Substitutions in a minibinder against dTDP-4-dehydrorhamnose 3,5-epimerase

The target was a bacterial dTDP-4-dehydrorhamnose 3,5-epimerase.

Target sequence: MKYTPTNIAGVTIIDIEPHRDHRGFFSRIFCADEFSERGLISDVSQTSICMNHTRGTVRGLHRQLPPHAEAKLVRCIRGAIADVAVDVRPESPTYGKHVMVELSAENHRGLFIPPYIAHGFQTLTDDTEVLYQISGPYVPDSEQNFRWNEPEFGIAWPLPVTVISEKDASWPLLDSGLTAAESAQP

Starting binder: QSAFMARFFGFTELAHQKSDAELREEIAEALAEYERIKAQDDSPENKGKLIVLKVYINHLLQILRARQ

This is the structural model for those sequences.
């Protein structure tokens, strides 16, 4: 597989190297040994499918908090998504920056997202299916969430939002939480 | 400064284990540090620290809200 670094350390574009013949192709989409050699977390604890009916659907932004080192390998296996990783690691030189990468069934591209990076996506097609490979157990009490339109991150979503969960639409903006904390002081 | 950020990162790992009173005290300390850094220059380093502190304060508030 081909591994292309992004401007956010550890966030890595993964492209397939297919073996082709008259029937189609065969390709690895994950290899634990190659991941380990490149310093990518390779311990897969679960794989999941996320199905989305409507073009313009947004999910995110979410991360697991320390010490739960959740890594994700994200692929689109039907349709296409704009996949987003937001760097919220405290000591990162790219803090508050994001990458947006198109993942599709047609391009076979994956995005590896290291621990403590916030993740979300927007569907670019109807009937879009996203495949997750997740390292580490999910811990529901250790999740941090950010609103999809958080001004601090400046994400330029390619489409108007059509479908979003009530929770993802209503996460507090960072400045709203700051104001609430200020108002609670004596 | 790295020691400061390591403190807030390390507390985040233990935040679910803290009492409501401990969480509120930590929010107050993080807010005081926010105001201190905000009063400094607009360097890229200071802007980054302000975002880190906002993210941290919002995390602690989220824990408190989930407990109610």
């Amino acid at each position: 597989m081909k591994y292309t670094p992004t401007n956010i350390a550890g966030v890595t574009i993964i492209d397939i190297e297919p073996h082709r013949d008259h029937r189609g192709f065969f390709s690895r989409i994950f290899c634990a040994d190659e991941f380990s050699e490149r310093g990518l977390i390779s311990d897969v604890s679960q794989t999941s499918i996320c199905m989305n009916h409507t073009r313009g659907t947004v999910r995110g932004l979410h991360r697991q908090l320390p010490p739960h080192a959740e890594a994700k390998l994200v692929r689109c296996i039907r349709g296409a998504i704009a996949d987003v990783a937001v760097d919220v690691r405290p000591e990162s030189p790219t803090y508050g920056k994001h990458v947006m990468v198109e993942l599709s069934a047609e391009n076979h591209r994956g995005l590896f997202i290291p621990p403590y990076i916030a993740h979300g996506f927007q569907t670019l097609t109807d009937d879009t299916e996203v495949l997750y490979q997740i390292s580490g157990p999910y811990v529901p009490d250790s999740e941090q969430n950010f609103r999809w339109n958080e001004p601090e991150f400046g994400i330029a979503w390619p489409l108007p939002v059509t479908v979003i969960s009530e929770k993802d639409a209503s996460w507090p903006l960072l400045d709203s939480g700051l104001t609430a904390a200020e108002s609670a002081q004596p | 400064q790295s020691a400061f950020m390591a403190r807030f990162f390390g507390f985040t790992e233990l935040a679910h284990q803290k009492s409501d009173a401990e969480l509120r005290e930590e929010i107050a300390e993080a807010l005081a540090e926010y105001e201190r850094i905000k009063a400094q220059d607009d360097s890229p380093e200071n802007k980054g620290k302000l975002i880190v502190l906002k993210v941290y304060i919002n995390h602690l508030l989220q824990i408190l809200r989930a407990r109610q």

Nothing was measured at the bench; all structures and effects on binding are a model's predictions.

The first mutant, Q62N, was predicted to leave the binder about as able to bind the target as before. Binder Q62, on helix 4, had hydrogen bonded to the backbone of target E143, whereas asparagine, one methylene shorter, found no lasting partner. That bond apparently mattered little in this pose. The starting design remained the incumbent, meaning the best so far and the parent of the next mutant.

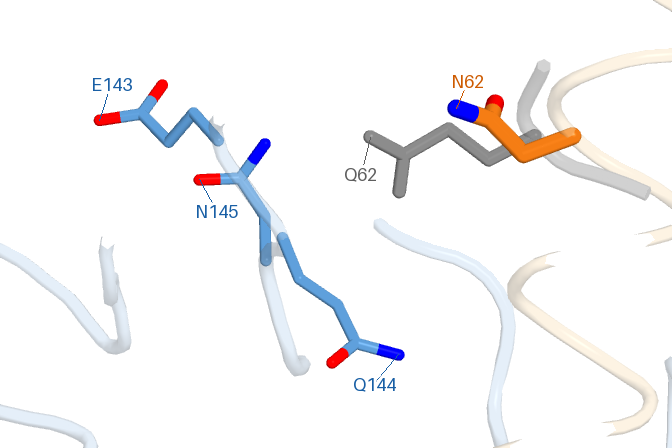
Q62N is shown with the old side chain in gray, the new one in orange and target E143, Q144 and N145 in blue. Each close-up shows one of several predicted models, with close polar atoms joined by dashes; some don't hold up in repeat predictions, and the text doesn't count them.

The modelled interaction of the A6Q and E35K mutant kept roughly the incumbent's strength. On binder helix 1, Q6 lost alanine's faint contact with target E91. On helix 3, K35 removed a negative charge close to target E182 but only grazed that residue. Relieving the repulsion produced no salt bridge, and neither substitution was kept.

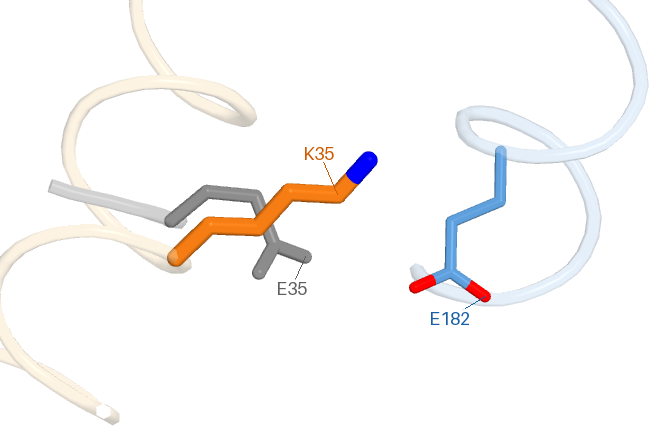
E35K is shown beside target E182.

Next came V55L, which enhanced predicted binding. Binder V55, on helix 4, had rested against target F146 and L174, with its backbone hydrogen bonded to target Q144. Leucine kept that bond and the F146 contact while reaching target P90, so its extra carbon probably filled this hydrophobic patch better. The pose also shifted: binder T12 gained a hydrogen bond to the backbone of target D141 and binder E13 one to target H68, while binder K54 lost its salt bridge to target D175. This mutant became the incumbent.

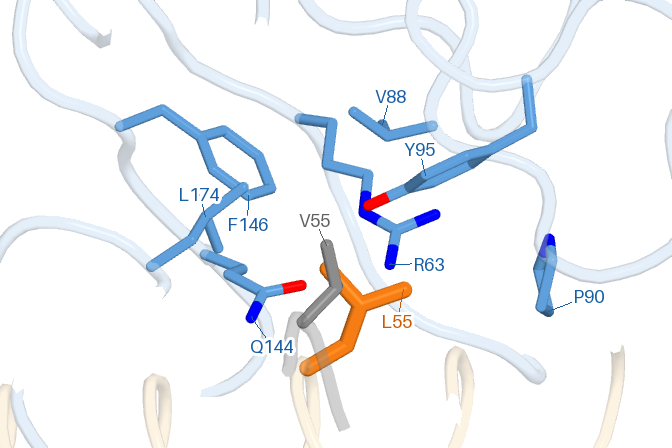
V55L is shown among target P90, Q144, F146 and L174.

Computationally, the binder carrying L55M bound far less favorably than the incumbent. Methionine still touched target Q144 and F146, but the contact with target P90 and the backbone hydrogen bond were gone. A flexible, unbranched chain may have held this spot less firmly than leucine despite its similar size. L55 stayed.

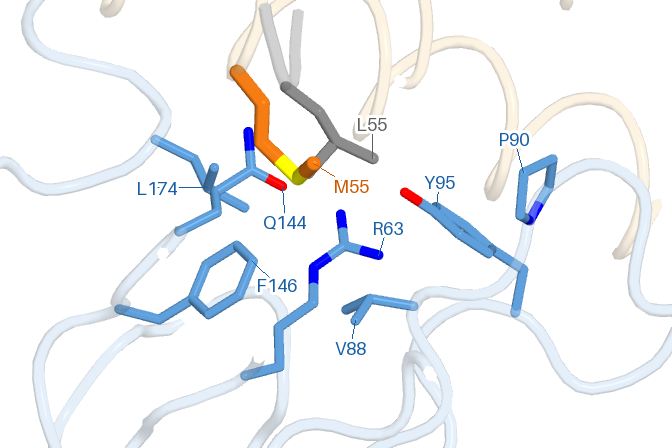
L55M is shown with target P90, Q144 and F146.

The I51L and L61P mutant was predicted to be much less able to bind. Binder I51 had lain against target P90 and Y95, and binder L61 against target G177, but the mutant could not be placed reliably. Proline lacks the amide hydrogen a helix needs, making damage to helix 4 a plausible cause, although the two substitutions were not separated. Both were dropped.

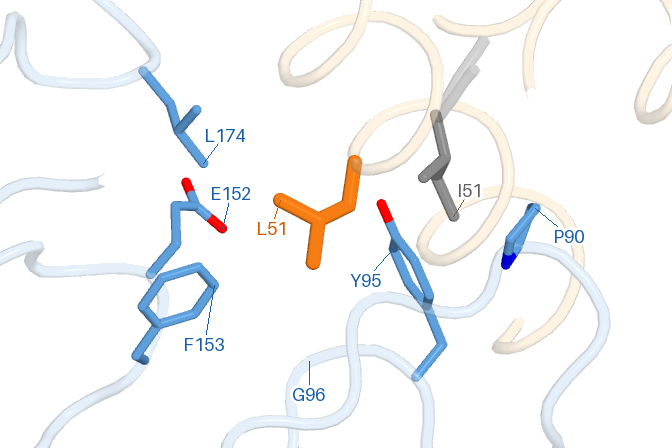
I51L is shown near target P90, Y95 and E152.

With L61D, the computed interaction held about the incumbent's strength. Leucine's packing against target G177 gave way to glancing contacts with target P172, S176 and G177. Tolerance of a charge suggests that binder position 61 lay at the rim and did not need a hydrophobic side chain. The incumbent stood.

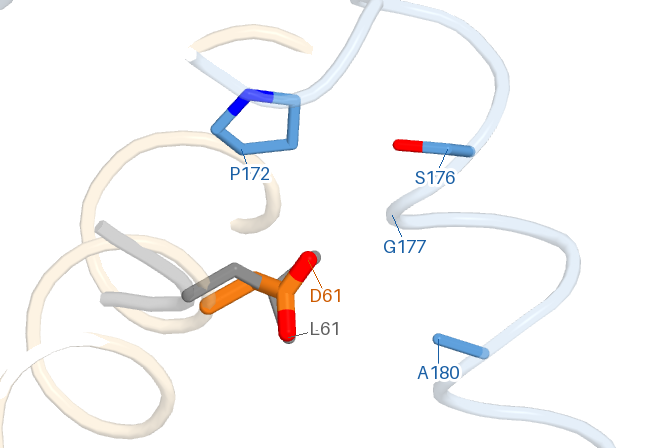
L61D is shown beside target P172, S176 and G177.

G10E and V52L were examined together, and predicted binding was essentially unaffected. Binder G10 had only brushed target P66, and glutamate found no steady partner there. Binder L52 leaned on target P90 as valine had. A few contacts elsewhere disappeared at no evident cost, including the bond from binder T12 to target D141. Neither substitution was carried forward.

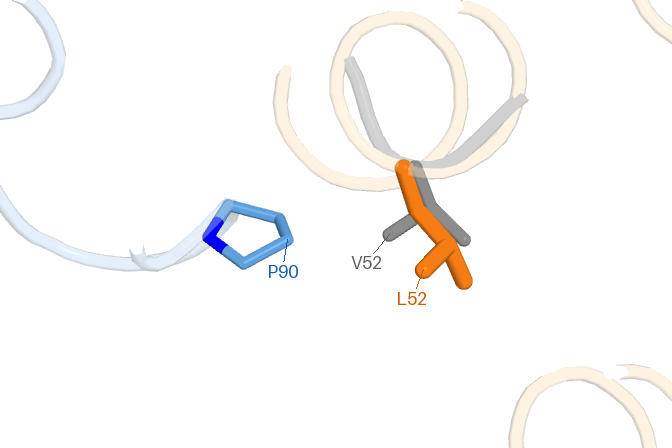
V52L is shown next to target P90.

In the calculations, the K54T mutant bound very unfavorably compared with the incumbent. Binder K54, on helix 4, had done two jobs, forming a salt bridge with target E152 and packing against target L174 and L178. Short, uncharged threonine could probably do neither, and no dependable pose emerged. Lysine was retained.

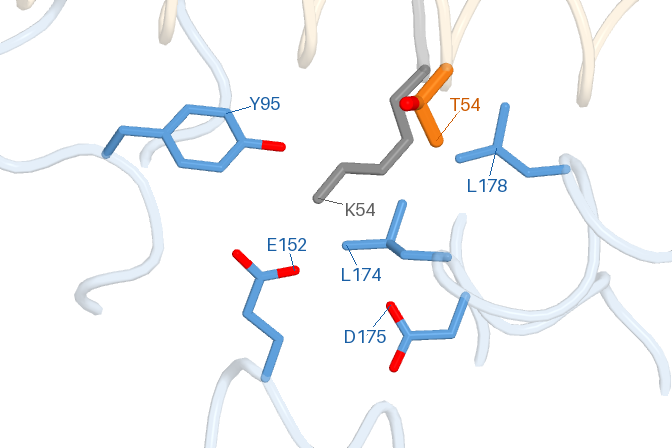
K54T is shown with target E152, L174 and L178.

Combining F9M with I51M was expected to leave the binder far less able to bind. Binder M9 still met target P66 and P90, and binder M51 still met target P90 and Y95, although binder T12 and E13 lost contacts with target D141. The unchanged partners at the substituted sites explain little. An aromatic ring and a branched chain may have fitted these target rings more snugly, but neither substitution can be blamed alone. The pair was discarded.

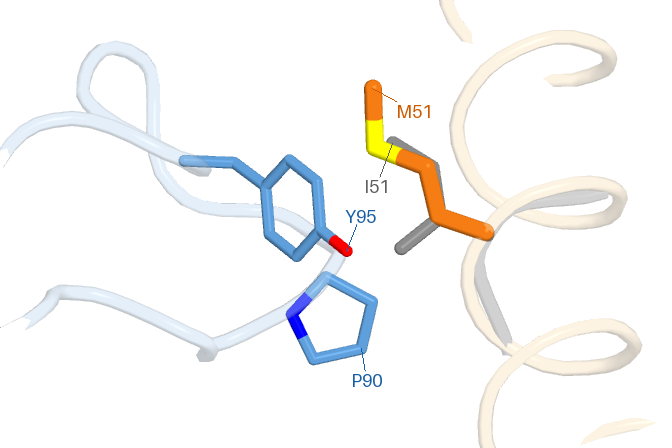
I51M is shown against target P90 and Y95.

The V52F mutant's modelled interaction lost a great deal of strength against the incumbent. Phenylalanine touched target P90, just as valine had, but binder T12 lost its contacts with target L65 and D141, and binder E13 its hydrogen bond to target H68. The bulky ring may have nudged that part of the binder out of place. It was not kept.

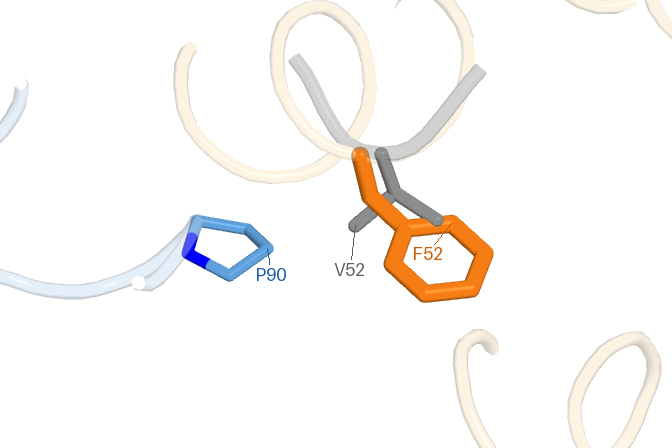
V52F is shown beside target P90.

Q62F was tried next, and it sharply diminished predicted binding. In the incumbent's pose, binder Q62 hydrogen bonded to target N145, including its backbone, and lay against target W171 and P172. Phenylalanine, which has no polar group, kept only the W171 contact. Losing the amide seems the likely problem; the tolerated Q62N had preserved one, albeit in the earlier pose. Q62 stayed.

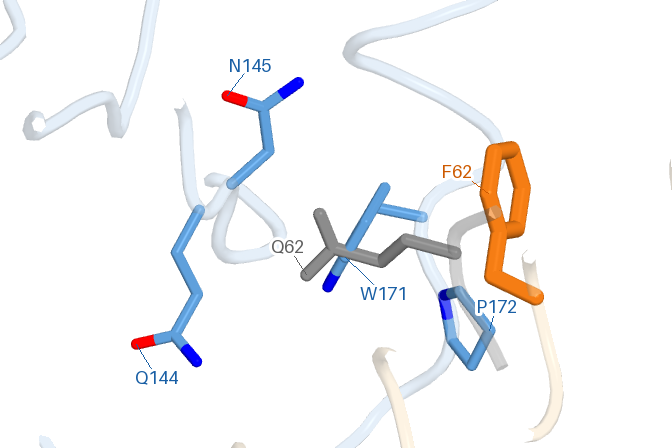
Q62F is shown with target N145, W171 and P172.

Computationally, the binder carrying K54H bound much less favorably than the incumbent, and it was set aside. The model found no trustworthy placement for it. Histidine is shorter than lysine and mostly neutral, so it presumably could not replace the salt bridge to target E152 or the packing along target L174 and L178.

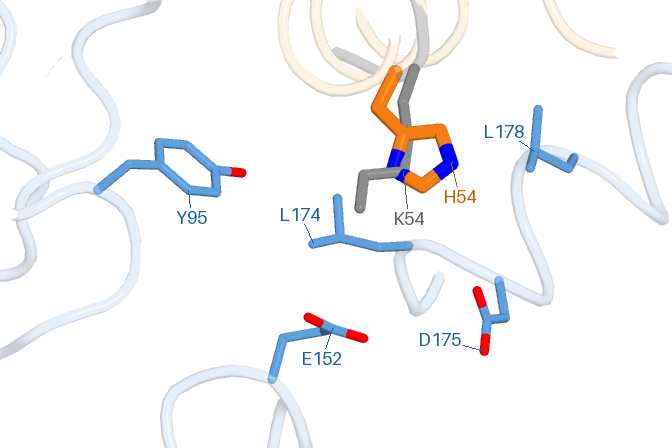
K54H is shown among target E152, L174 and L178.

The K54Q mutant was predicted to be less able to bind, a plain loss but smaller than with threonine or histidine. Glutamine preserved the packing against target L174 and L178 and hydrogen bonded to the L174 backbone, yet made no salt bridge with target E152. Together these mutants suggest that a long, flexible chain did part of the work and the positive charge did the rest. K54 remained.

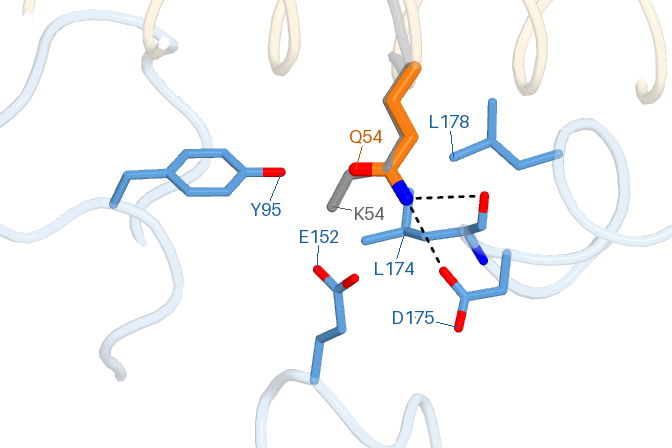
K54Q is shown near target E152, L174 and L178.

With Y34F and V52F together, the computed interaction lost strength against the incumbent. Binder F34, on helix 3, met target L178 as tyrosine had, and binder F52 stayed on target P90. As with V52F alone, the hydrogen bonds from binder T12 and E13 disappeared. The loss was milder this time, for reasons the contacts leave unclear, but the pair was still rejected.

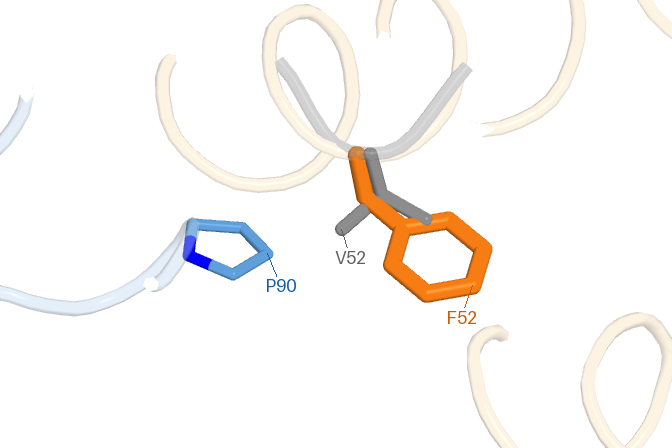
V52F, from the double mutant, is shown with target P90.

T12G and V52T were then examined, and predicted binding was enhanced. In the loop between binder helices 1 and 2, T12 had touched target L65 and bonded to the backbone of target D141. Glycine instead made a backbone-to-backbone hydrogen bond with target P66, perhaps because it let the loop bend closer. Binder T52, similar in shape to valine, stayed on target P90. On helix 1, binder M5 gained contact with target E91, and binder F9 with target R63 and Y116. Neither substitution was tested alone, and both passed into the new incumbent.

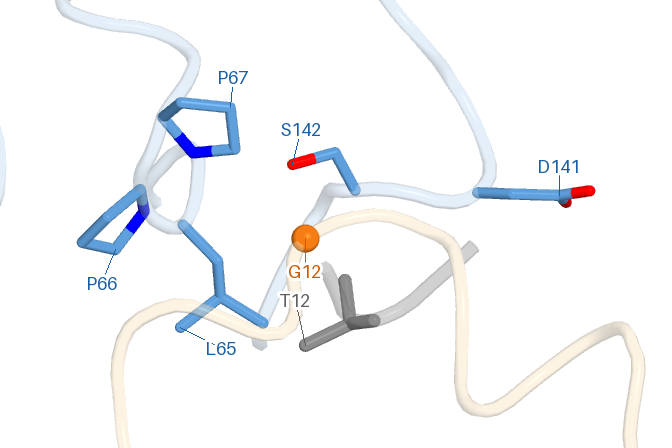
T12G is shown with target L65, P66 and D141.

In the model, the mutant carrying L55R and I57T bound far less favorably than this incumbent. Binder L55 had sat against target F146 and L174, and binder I57 against target G177, but the mutant had no reliable pose. Forcing a long, charged arginine into a hydrophobic patch is a likely cause, though I57T may have contributed. Both were dropped.

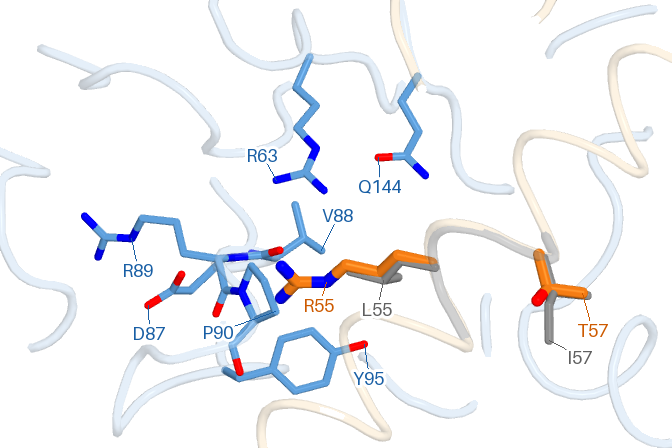
L55R and I57T are laid onto the earlier design's pose, near target R63, P90, Y95 and Q144.

L55Y was predicted to leave the binder much less able to bind. Tyrosine kept target F146 and L174, reached target V88 and hydrogen bonded to target Y95. However, the backbone bond to target Q144 vanished, and binder K54, N58 and Q62 each lost a contact. The larger ring probably gained its new partners by unseating helix 4, and leucine stayed.

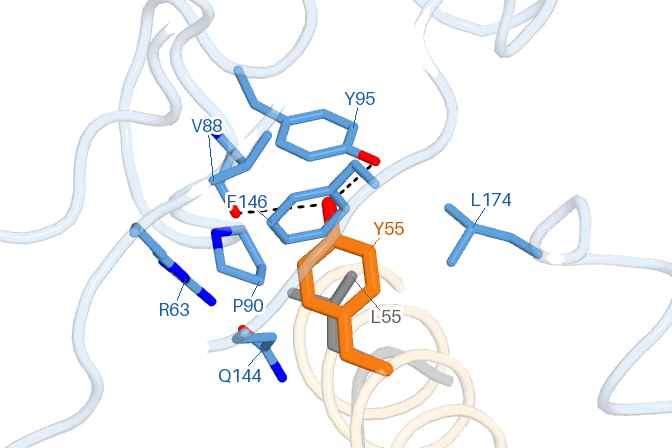
L55Y is shown among target V88, Y95, F146 and L174.

The T52S mutant's modelled interaction was far weaker than the incumbent's, so threonine was kept. Serine still touched target P90, but binder M5 lost target E91, and binder F9 lost target R63 and Y116. Threonine's methyl group may have helped position helix 1. That does not establish that V52T drove the earlier gain, since valine also has that methyl.

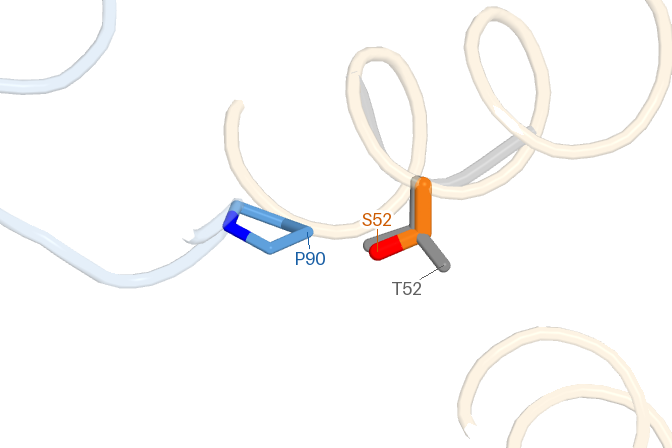
T52S is shown next to target P90.

The best design overall carried T12G, V52T and V55L. It was predicted to bind far better than the start, with a confidently modelled interface.

Final binder: QSAFMARFFGFGELAHQKSDAELREEIAEALAEYERIKAQDDSPENKGKLITLKLYINHLLQILRARQ

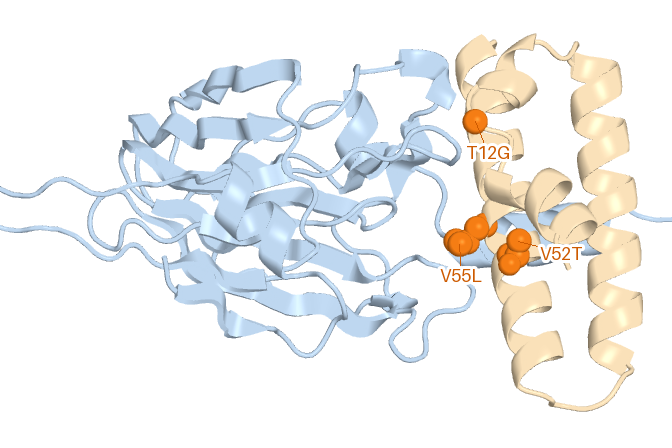
The final complex is shown with the target in pale blue, the binder in pale orange and the side chains that differ from the start as orange spheres.

The predictions favored an interface built on binder helix 4. Position 55 did best with leucine against target F146 and L174; valine was poorer, and methionine and tyrosine much poorer. Binder position 54 favored lysine, which both paired with target E152 and lay along target L174 and L178. Binder position 62 favored an amide over an aromatic ring beside target N145. At binder position 52, medium-sized side chains suited target P90, with threonine in the best design, while serine and phenylalanine were costly.

Evidence from paired substitutions was less direct, but it favored glycine at binder position 12 beside target P66, and keeping binder F9 and I51 around target P90. It also argued against proline within helix 4 and arginine at position 55, whereas a single substitution showed that position 61 tolerated aspartate. Overall, the predictions favored side chains that fitted their own site without disturbing the contacts around them.